Mutations in an antibody Fv against a Spongiibacter replicative DNA helicase

Target, the replicative DNA helicase from Spongiibacter: MSAPLYDEIHCLTLNLLRAAEGNDRKGEAKAFQALKALCADNADTEADHPLQWEALGDFSNNVEQAITAYETGLACAERAGLDEYIASLNFALAEVFAEQQDLARALTHAQRASELSEQLDDGKFAEAVSELVAQLEQATTEQ

Starting Fv, with heavy (HC) and light (LC) chains each numbered sequentially: VH: QVQLVQSGAEVKKPGASVKVSCKAFGYIFRGSSIHWVRQAPGQGLEWVGWILPYYDGTNYAQKFQGRVTMTRDTSISTAYMELSRLRSDDTAVYYCARLPQFGNHLDIWGQGTMVTVSS VL: DIQMTQSPSSVSASVGDRVTIACRASESISNYLNWYQQRPGKAPQLLIYAASSLQSGVPSRFSGSGSGTDFTLTINSLQPEDFATYYCQQSYSSPFTFGGGTKLEIK

A model of the two together, with the target as the first chain:
């Protein structure tokens, strides 16, 4: 559950957010590259964790890079049996695939997040997932 | 298909506050920001600010700093803009618009919310 | 704040005409320049992003060009639905300022 590098990830995420808020493109790029390096340097080690991959995907400005990061994080979460991260990464992938108009993959990921949300004590997340599933089911029917 | 649906028109007196909602349909909150833009009658477009709903980051135009607050409820895919201490020159149509994670442009716009401030 | 200056403020043209609208930024914004169309009583709609990239679903008669400070929107062979107001906007730095608009009217 605990990310070994939580403090580093948190600091980089705050730097990314503050750079975006201030339109500091140079600082944003620097913080993003640092987060990307953190993920790569610790991949498949004891410090690997789905949290940093989720953050990398969240701050990616390239869709293929975001999907790769989320899928890498999901694999990490599944190997470690971290249900809350499996749920959140499936939700993230569902949102990206929905944005890309791949409704079939979006719905598959959203349904997986929905299954896990029933096991998690997080009512806000469960509501968000339920809303996404409803939207995707409606969009699929209208096609 | 991403859609933004805004709350209905508001009539307010000077000094009051208004809170406009912007509900997203079709999956927009992971990494995307919601921008607020207003247009006074017969005038051009004026940027108010943005919110990054997933991380609750905000940026406001200096003109609105201290009077505007942008919030969200991600469980119902809704962003909010609240403007306080209203003046007659705040009378405008207020739009929400999405800036996607993978772009630098406002690609989807809400229908607009007319806010009228009069004594 | 980056000031965006559009010209002309209005233009009168006929169906089939070619129209060019200019937008100038007070400092370099690279290619972070977007164009929007607003029909009367409607929300703005994105036409062009990144100075020259056409938004999905926008007719090919619209094109954009420029970089740095000087940008142009061109509409070839005007159609009746093109009579609207056009805005440029920079997305280089907050506040994301708009040009004053160009109203395209039927002659």
């Amino acid at each position: 559950m605990s990310a070994p590098l939580y403090d580093e990830i948190h600091c980089l995420t705050l730097n990314l957010l503050r750079a975006a808020e201030g339109n500091d493109r140079k600082g944003e790029a620097k913080a993003f590259q640092a987060l990307k390096a953190l993920c790569a340097d610790n991949a498949d080690t004891e410090a690997d964790h789905p949290l940093q991959w989720e953050a990398l995907g969240d701050f990616s400005n390239n869709v293929e890079q975001a999907i790769t990061a989320y899928e890498t994080g999901l694999a990490c979460a599944e190997r470690a049996g971290l249900d809350e991260y499996i749920a959140s990464l499936n939700f993230a992938l569902a949102e990206v695939f929905a944005e890309q108009q791949d409704l079939a993959r979006a719905l598959t990921h959203a349904q997986r997040a929905s299954e896990l949300s029933e096991q998690l004590d997080d009512g806000k997340f469960a509501e968000a997932v339920s809303e996404l599933v409803a939207q995707l089911e409606q969009a699929t029917t209208e096609q | 298909q991403v859609q933004l649906v805004q709350s209905g028109a508001e009539v307010k007196k000077p000094g009051a506050s208004v809170k406009v909602s912007c509900k997203a349909f079709g999956y927009i909150f992971r990494g995307s920001s919601i921008h607020w833009v207003r247009q006074a009658p017969g005038q051009g477009l004026e940027w108010v600010g943005w919110i990054l709903p997933y991380y609750d980051g905000t940026n406001y135009a200096q003109k609105f700093q201290g009077r505007v607050t942008m919030t969200r409820d991600t469980s119902i895919s809704t962003a909010y803009m609240e403007l306080s201490r209203l003046r007659s020159d705040d009378t405008a149509v207020y739009y929400c618009a999405r800036l996607p994670q993978f772009g630098n442009h406002l690609d989807i716009w809400g229908q607009g919310t007319m806010v009228t401030v009069s004594s | 704040d980056i000031q965006m200056t559009q010209s002309p403020s209005s233009v009168s043209a006929s169906v089939g005409d070619r129209v060019t609208i200019a937008c100038r930024a007070s400092e370099s914004i690279s290619n972070y320049l977007n164009w929007y169309q607003q029909r009367p009583g409607k929300a703005p709609q994105l036409l062009i992003y990144a100075a020259s990239s056409l938004q999905s679903g926008v007719p090919s008669r619209f094109s954009g060009s420029g970089s740095g400070t000087d940008f142009t929107l061109t509409i070839n062979s005007l159609q009746p639905e093109d009579f609207a107001t056009y805005y440029c906007q920079q997305s280089y730095s907050s506040p994301f300022t708009f040009g004053g608009g160009t109203k395209l009217e039927i002659k």

All structures and binding changes here are computed predictions, not laboratory measurements.

The complex between the target and the HC Arg30→Val/LC Tyr92→Trp mutant is predicted to hold far less tightly than the starting one. Arg30, in CDR-H1, forms salt bridges with target Glu54, Asp58 and Glu95, while the Tyr92 backbone in CDR-L3 hydrogen-bonds to target Arg25. The mutant cannot be placed reliably; losing the positive charge is a plausible cause.

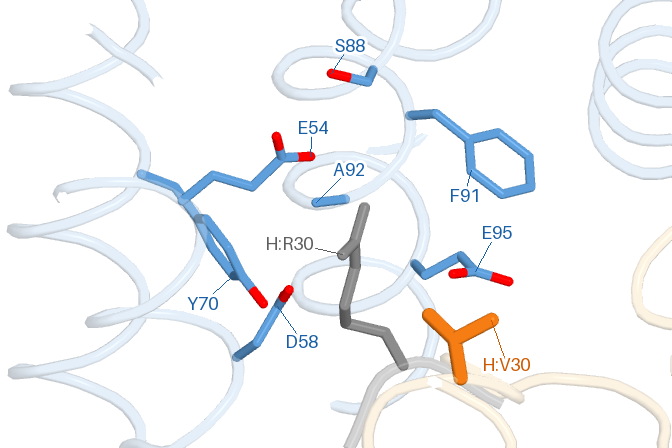
HC Arg30→Val, with the old side chain gray, the new one orange, and target residues including Glu54, Asp58 and Glu95 blue. These views use one predicted model apiece and draw its polar contacts as dashes; some don't hold up in repeat predictions, and the text doesn't count them.

Here HC Arg98→Lys/HC Gln101→Ser sharply lowers predicted binding. In CDR-H3, Arg98 pairs with target Glu99, and Gln101 hydrogen-bonds to the target backbone at Gly57, Asp58 and Ser60. Both replacements are shorter and may not reach, though no dependable pose emerges to check this.

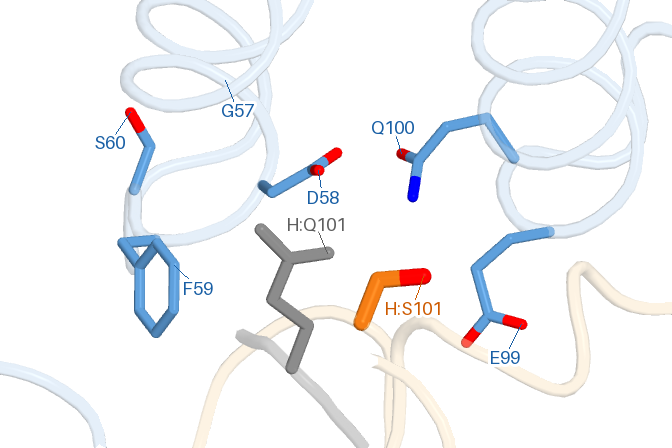
HC Gln101→Ser, overlaid on the earlier pose, beside target Gly57, Asp58 and Ser60.

Following HC Arg30→Tyr/HC Gly31→Tyr, computed affinity decreases steeply from the running best. Gly31 originally just grazes target Asp58. The mutant's binding mode is uncertain, but two neutral rings cannot replace the arginine's salt bridges and may crowd this acidic patch.

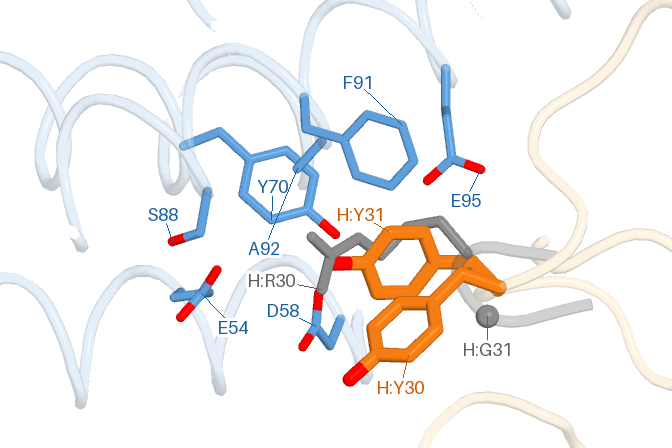
HC Arg30→Tyr/HC Gly31→Tyr, overlaid on the earlier pose, near target Glu54, Asp58 and Glu95.

The HC Leu52→Tyr/HC Phe102→Ser mutant is expected to bind far less avidly than the running best. Leu52 in CDR-H2 only brushes target Leu17, whereas Phe102 in CDR-H3 rests against target Asn61, Asn62, Val63 and Ala66. Serine probably forfeits that packing, although the modelled complex is too uncertain to interpret.

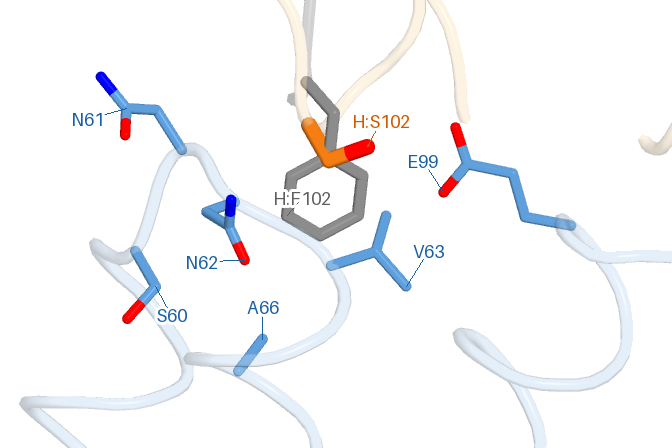
HC Phe102→Ser with target Asn61, Asn62, Val63 and Ala66.

Given HC Gly26→Tyr/HC Gly57→Ala, predicted binding rises substantially. Position 26 in CDR-H1 keeps its backbone hydrogen bond to target Gln135, and the new ring lies against Gln135 and Ala139. In CDR-H2, alanine turns a glancing contact with target Glu21 into packing. Either mutation may help by burying surface or stiffening its loop. Both carry forward into the new running best.

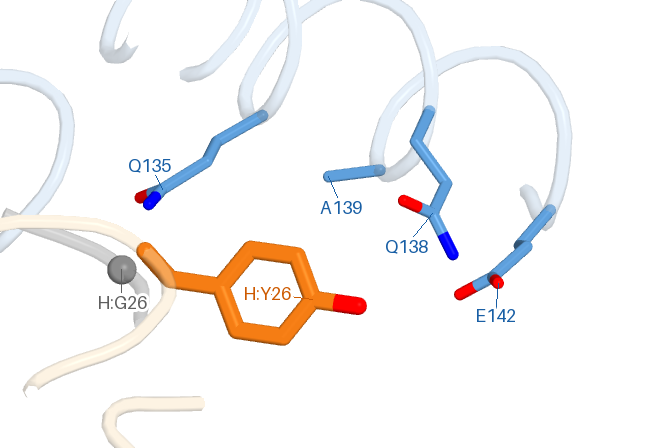
HC Gly26→Tyr with target Gln135 and Ala139.

With HC Tyr55→Pro/HC Ala57→Gly, the modelled complex is far weaker than the running best. Tyr55 in CDR-H2 nestles against target Leu17, Asp58 and Phe59 and hydrogen-bonds to Asp58. Proline, lacking the aromatic ring and hydroxyl, makes no lasting contact, and the restored glycine gives up the packing against target Glu21.

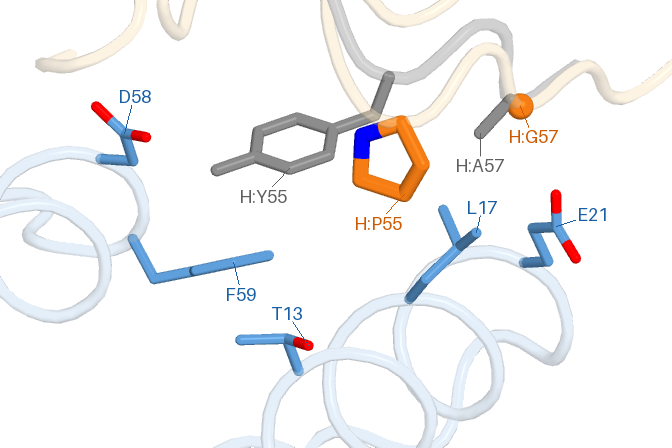
HC Tyr55→Pro/HC Ala57→Gly with target Leu17, Glu21, Asp58 and Phe59.

Here HC Phe29→Tyr/HC Gln101→Leu greatly lowers computed binding. In CDR-H1, Phe29 contacts target Glu95 and Val96; tyrosine keeps Val96 and hydrogen-bonds to the target Gly57 backbone. Leucine leans on target Glu99 but cannot make glutamine's hydrogen bonds, a likely cost. LC Ser94 also loses its bond to target Asn23.

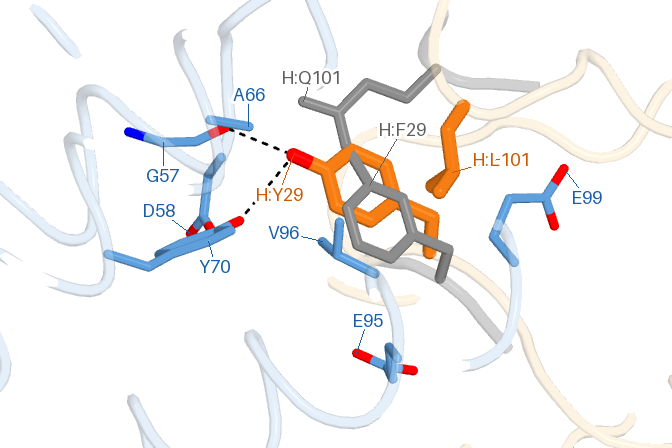
HC Phe29→Tyr/HC Gln101→Leu with target Gly57, Val96 and Glu99.

Following HC Tyr26→Gly/HC Tyr54→His, predicted affinity decreases relative to the running best. Gly26 scarcely reaches target Gln135, and the salt bridge from framework HC Lys23 to target Glu131 disappears. Position 54 in CDR-H2 only skims target Asp58 with either side chain, so losing the Tyr26 ring seems the likelier cause.

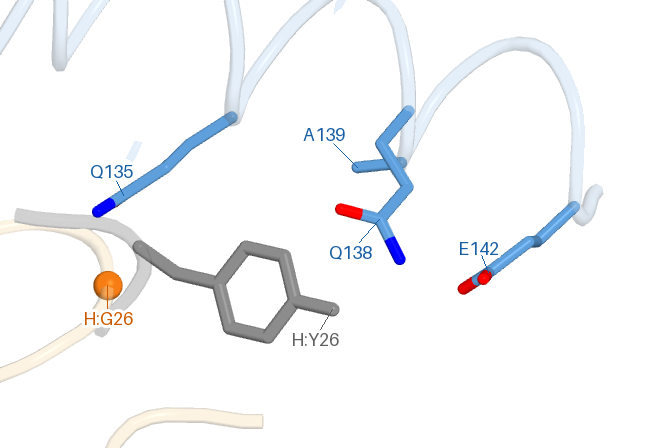
HC Tyr26→Gly with target Gln135 and Ala139.

The HC Tyr26→Gly/LC Ser93→Arg mutant is predicted to bind less avidly than the running best. Gly26 retains the backbone bond to target Gln135 but sheds the ring's packing, suggesting that the packing itself matters. In CDR-L3, Arg93 contacts target Asn23 as serine does, while LC Ser94 trades its hydrogen bond to Asn23 for simple contact.

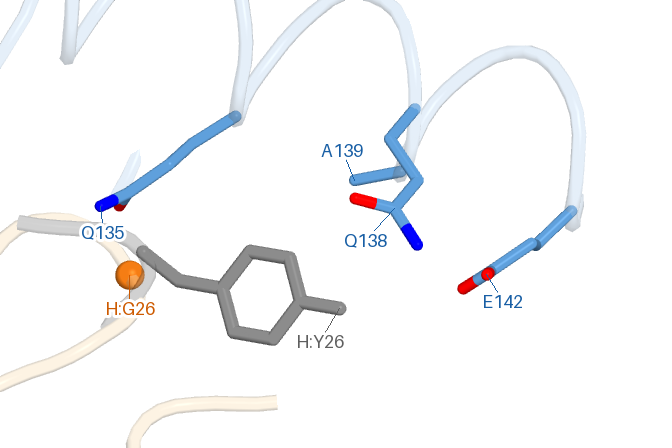
HC Tyr26→Gly beside target Gln135, Gln138 and Ala139.

Given HC Tyr55→Trp/HC Gln101→Tyr, modelled binding drops steeply. Tryptophan covers the same target residues plus Thr13 but loses the hydrogen bond to Asp58. Tyr101 bonds to target Asp58 and, through its own backbone, Glu99, but abandons the bonds to Gly57 and Ser60. Extra bulk apparently does not repay the lost polar contacts.

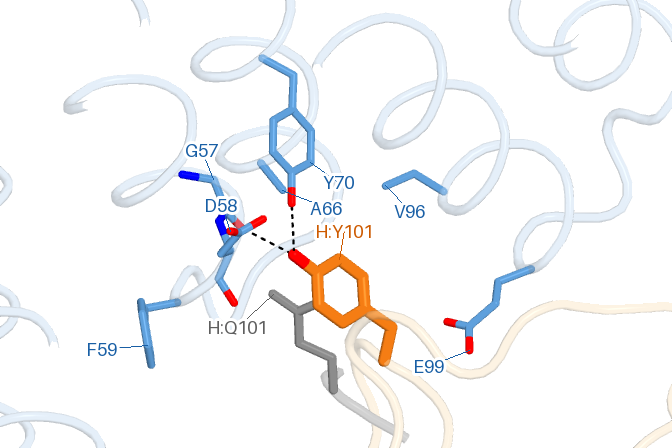
HC Gln101→Tyr with target Gly57, Asp58 and Glu99.

The complex with the HC Tyr26→Gly/HC Gln101→Lys mutant is predicted to be less tight than the running best. Lysine still bonds to the target backbone at Asp58 and Ser60, though not Gly57, and its own backbone bonds to Glu99. Gly26 hardly meets target Gln135, and the salt bridges from HC Lys23 and HC Arg98 vanish, so several losses may contribute.

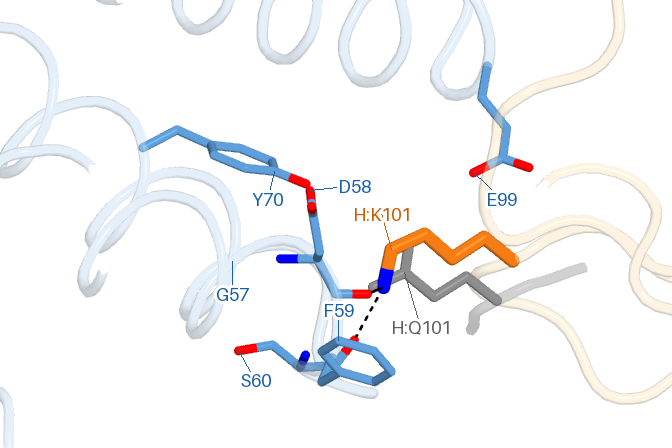
HC Gln101→Lys with target Asp58, Ser60 and Glu99.

Here HC Tyr54→Asn/HC Gln101→Asn strongly lowers expected binding. Position 54 loses its faint contact with target Glu54 and Asp58. Asn101 keeps an amide but bonds only to the target Ser60 backbone; one methylene shorter than glutamine, it probably cannot span the site.

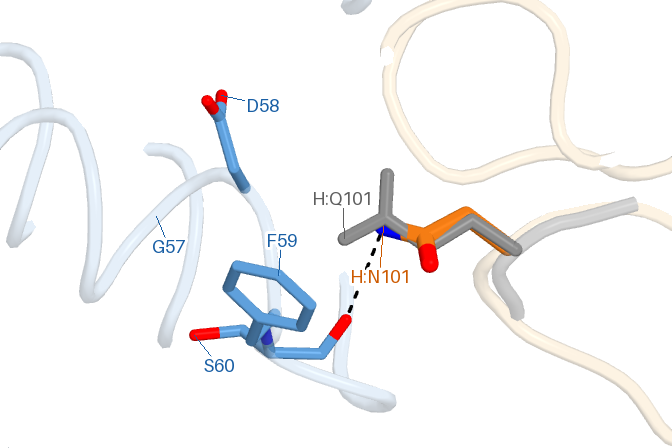
HC Gln101→Asn with target Gly57, Asp58 and Ser60.

Following HC Gln101→Phe/HC Phe102→Ser, computed affinity falls far below the running best. Phe101 settles against target Asn62, Val63 and Glu99, partly covering the surface that Ser102 now merely grazes. Moving the ring back one position sacrifices glutamine's hydrogen bonds and appears a poor substitute for the original pair.

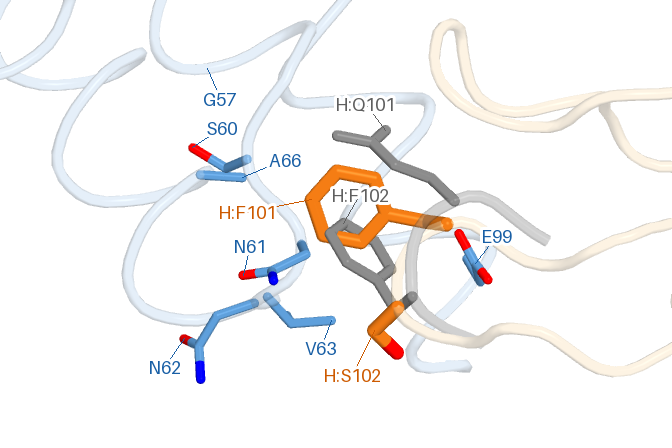
HC Gln101→Phe/HC Phe102→Ser with target Asn61, Asn62, Val63 and Glu99.

The HC Arg98→Gly/LC Ser91→Thr mutant is expected to bind much less avidly than the running best. In CDR-L3, Thr91 gains a backbone hydrogen bond to target Arg25, which serine only brushes. Gly98 loses the salt bridge to target Glu99. That loss probably outweighs both the new bond and the removal of a close like-charge pairing between HC Asp107 and Glu99.

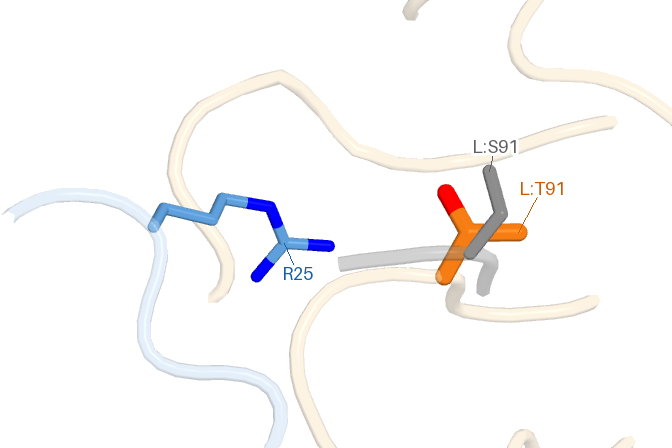
LC Ser91→Thr with target Arg25.

Given HC Tyr26→Leu/HC Asn59→Glu, predicted binding drops sharply. Leucine keeps the backbone bond to target Gln135 and packs against Gln135 and Leu136. In CDR-H2, Glu59 loses asparagine's bond to the target Glu21 backbone, and HC Thr58 loses its bond to Glu21 too, perhaps because the glutamates repel. HC Tyr55 also stops packing against target Asp58, and LC Ser94 no longer bonds to target Asn23.

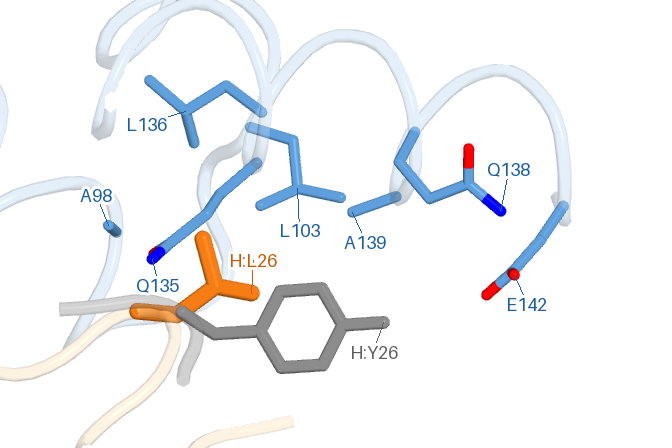
HC Tyr26→Leu with target Gln135, Leu136 and Ala139.

With HC Ile28→Met/HC Phe29→Thr, the complex is predicted to be far tighter than the running best. Position 28 in CDR-H1 stays marginal to target Glu95. Thr29 keeps the packing against target Glu95 and Val96 and adds Glu99, while HC Asp107 no longer sits close to Glu99. A small polar residue may suit these acidic surroundings, though neither mutation is tested alone. Both carry forward into the new running best.

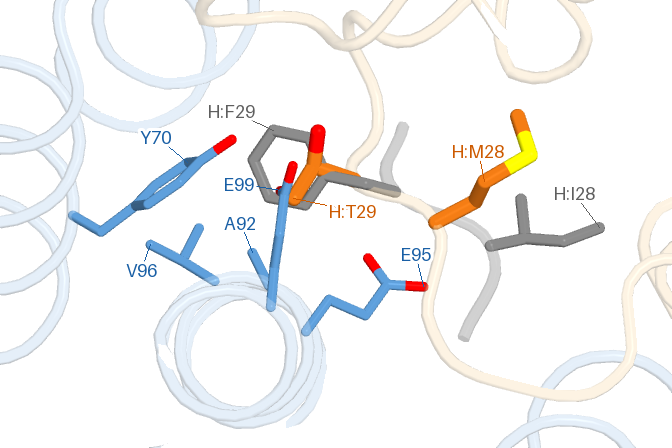
HC Ile28→Met/HC Phe29→Thr with target Glu95, Val96 and Glu99.

Here HC Gln101→Lys/LC Tyr92→Asp lowers predicted binding. Lysine preserves glutamine's bonds to the target backbone, and Asp92 adds a salt bridge to target Arg25, so the local contacts do not explain the decline. The cost may lie elsewhere: HC Lys23 loses its bridge to target Glu131, HC Tyr26 its bond to Gln135, and HC Thr29 its packing against Val96, although HC Tyr27 and Thr29 gain hydrogen bonds.

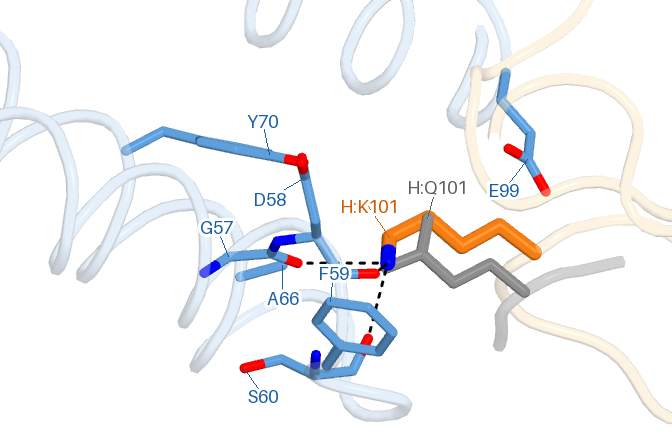
HC Gln101→Lys with target Gly57, Asp58 and Ser60.

The overall best carries HC Gly26→Tyr/HC Ile28→Met/HC Phe29→Thr/HC Gly57→Ala and is predicted to bind far better than the start, through a confidently modelled interface.

Final sequence: VH: QVQLVQSGAEVKKPGASVKVSCKAFYYMTRGSSIHWVRQAPGQGLEWVGWILPYYDATNYAQKFQGRVTMTRDTSISTAYMELSRLRSDDTAVYYCARLPQFGNHLDIWGQGTMVTVSS VL: DIQMTQSPSSVSASVGDRVTIACRASESISNYLNWYQQRPGKAPQLLIYAASSLQSGVPSRFSGSGSGTDFTLTINSLQPEDFATYYCQQSYSSPFTFGGGTKLEIK

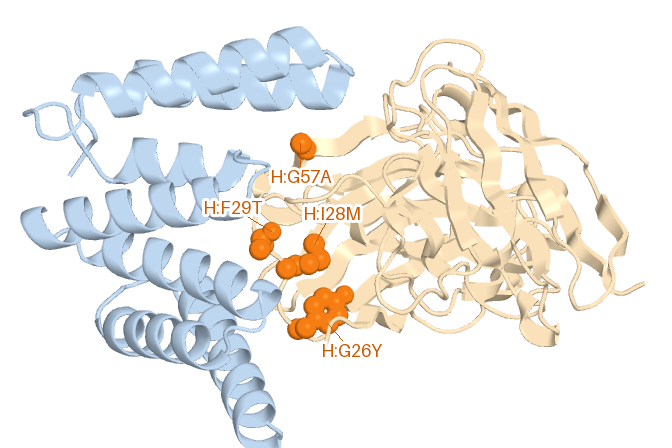
The final complex, with the target pale blue, the binder pale orange and the mutated side chains as orange spheres.

Because mutations come in pairs, preferences at single positions are inferences. Against this acidic surface, the predictions favor positive side chains: HC Arg30 facing target Glu54 and Asp58, HC Arg98 facing Glu99, and HC Lys23 facing Glu131. At HC 101 they favor a long, slender hydrogen-bond donor that reaches the target backbone at Gly57, Asp58 and Ser60. Glutamine fares best, and lysine mutants suffer less than those with shorter, aliphatic or aromatic residues.

The predictions also favor aromatic packing from HC Phe102 around target Val63 and from HC Tyr55 at Leu17 and Phe59, with the tyrosine's bond to Asp58 intact. Gains come from HC Tyr26 near target Gln135 together with HC Ala57 at Glu21, and from HC Met28 together with the compact, polar HC Thr29 at Glu95, Val96 and Glu99. The unchanged light chain holds target Asn23 and Arg25. The changes to avoid, on these predictions, are replacing the interface arginines, stripping the rings from HC 55 or 102, returning HC 26 to glycine, and placing an acid beside target Glu21.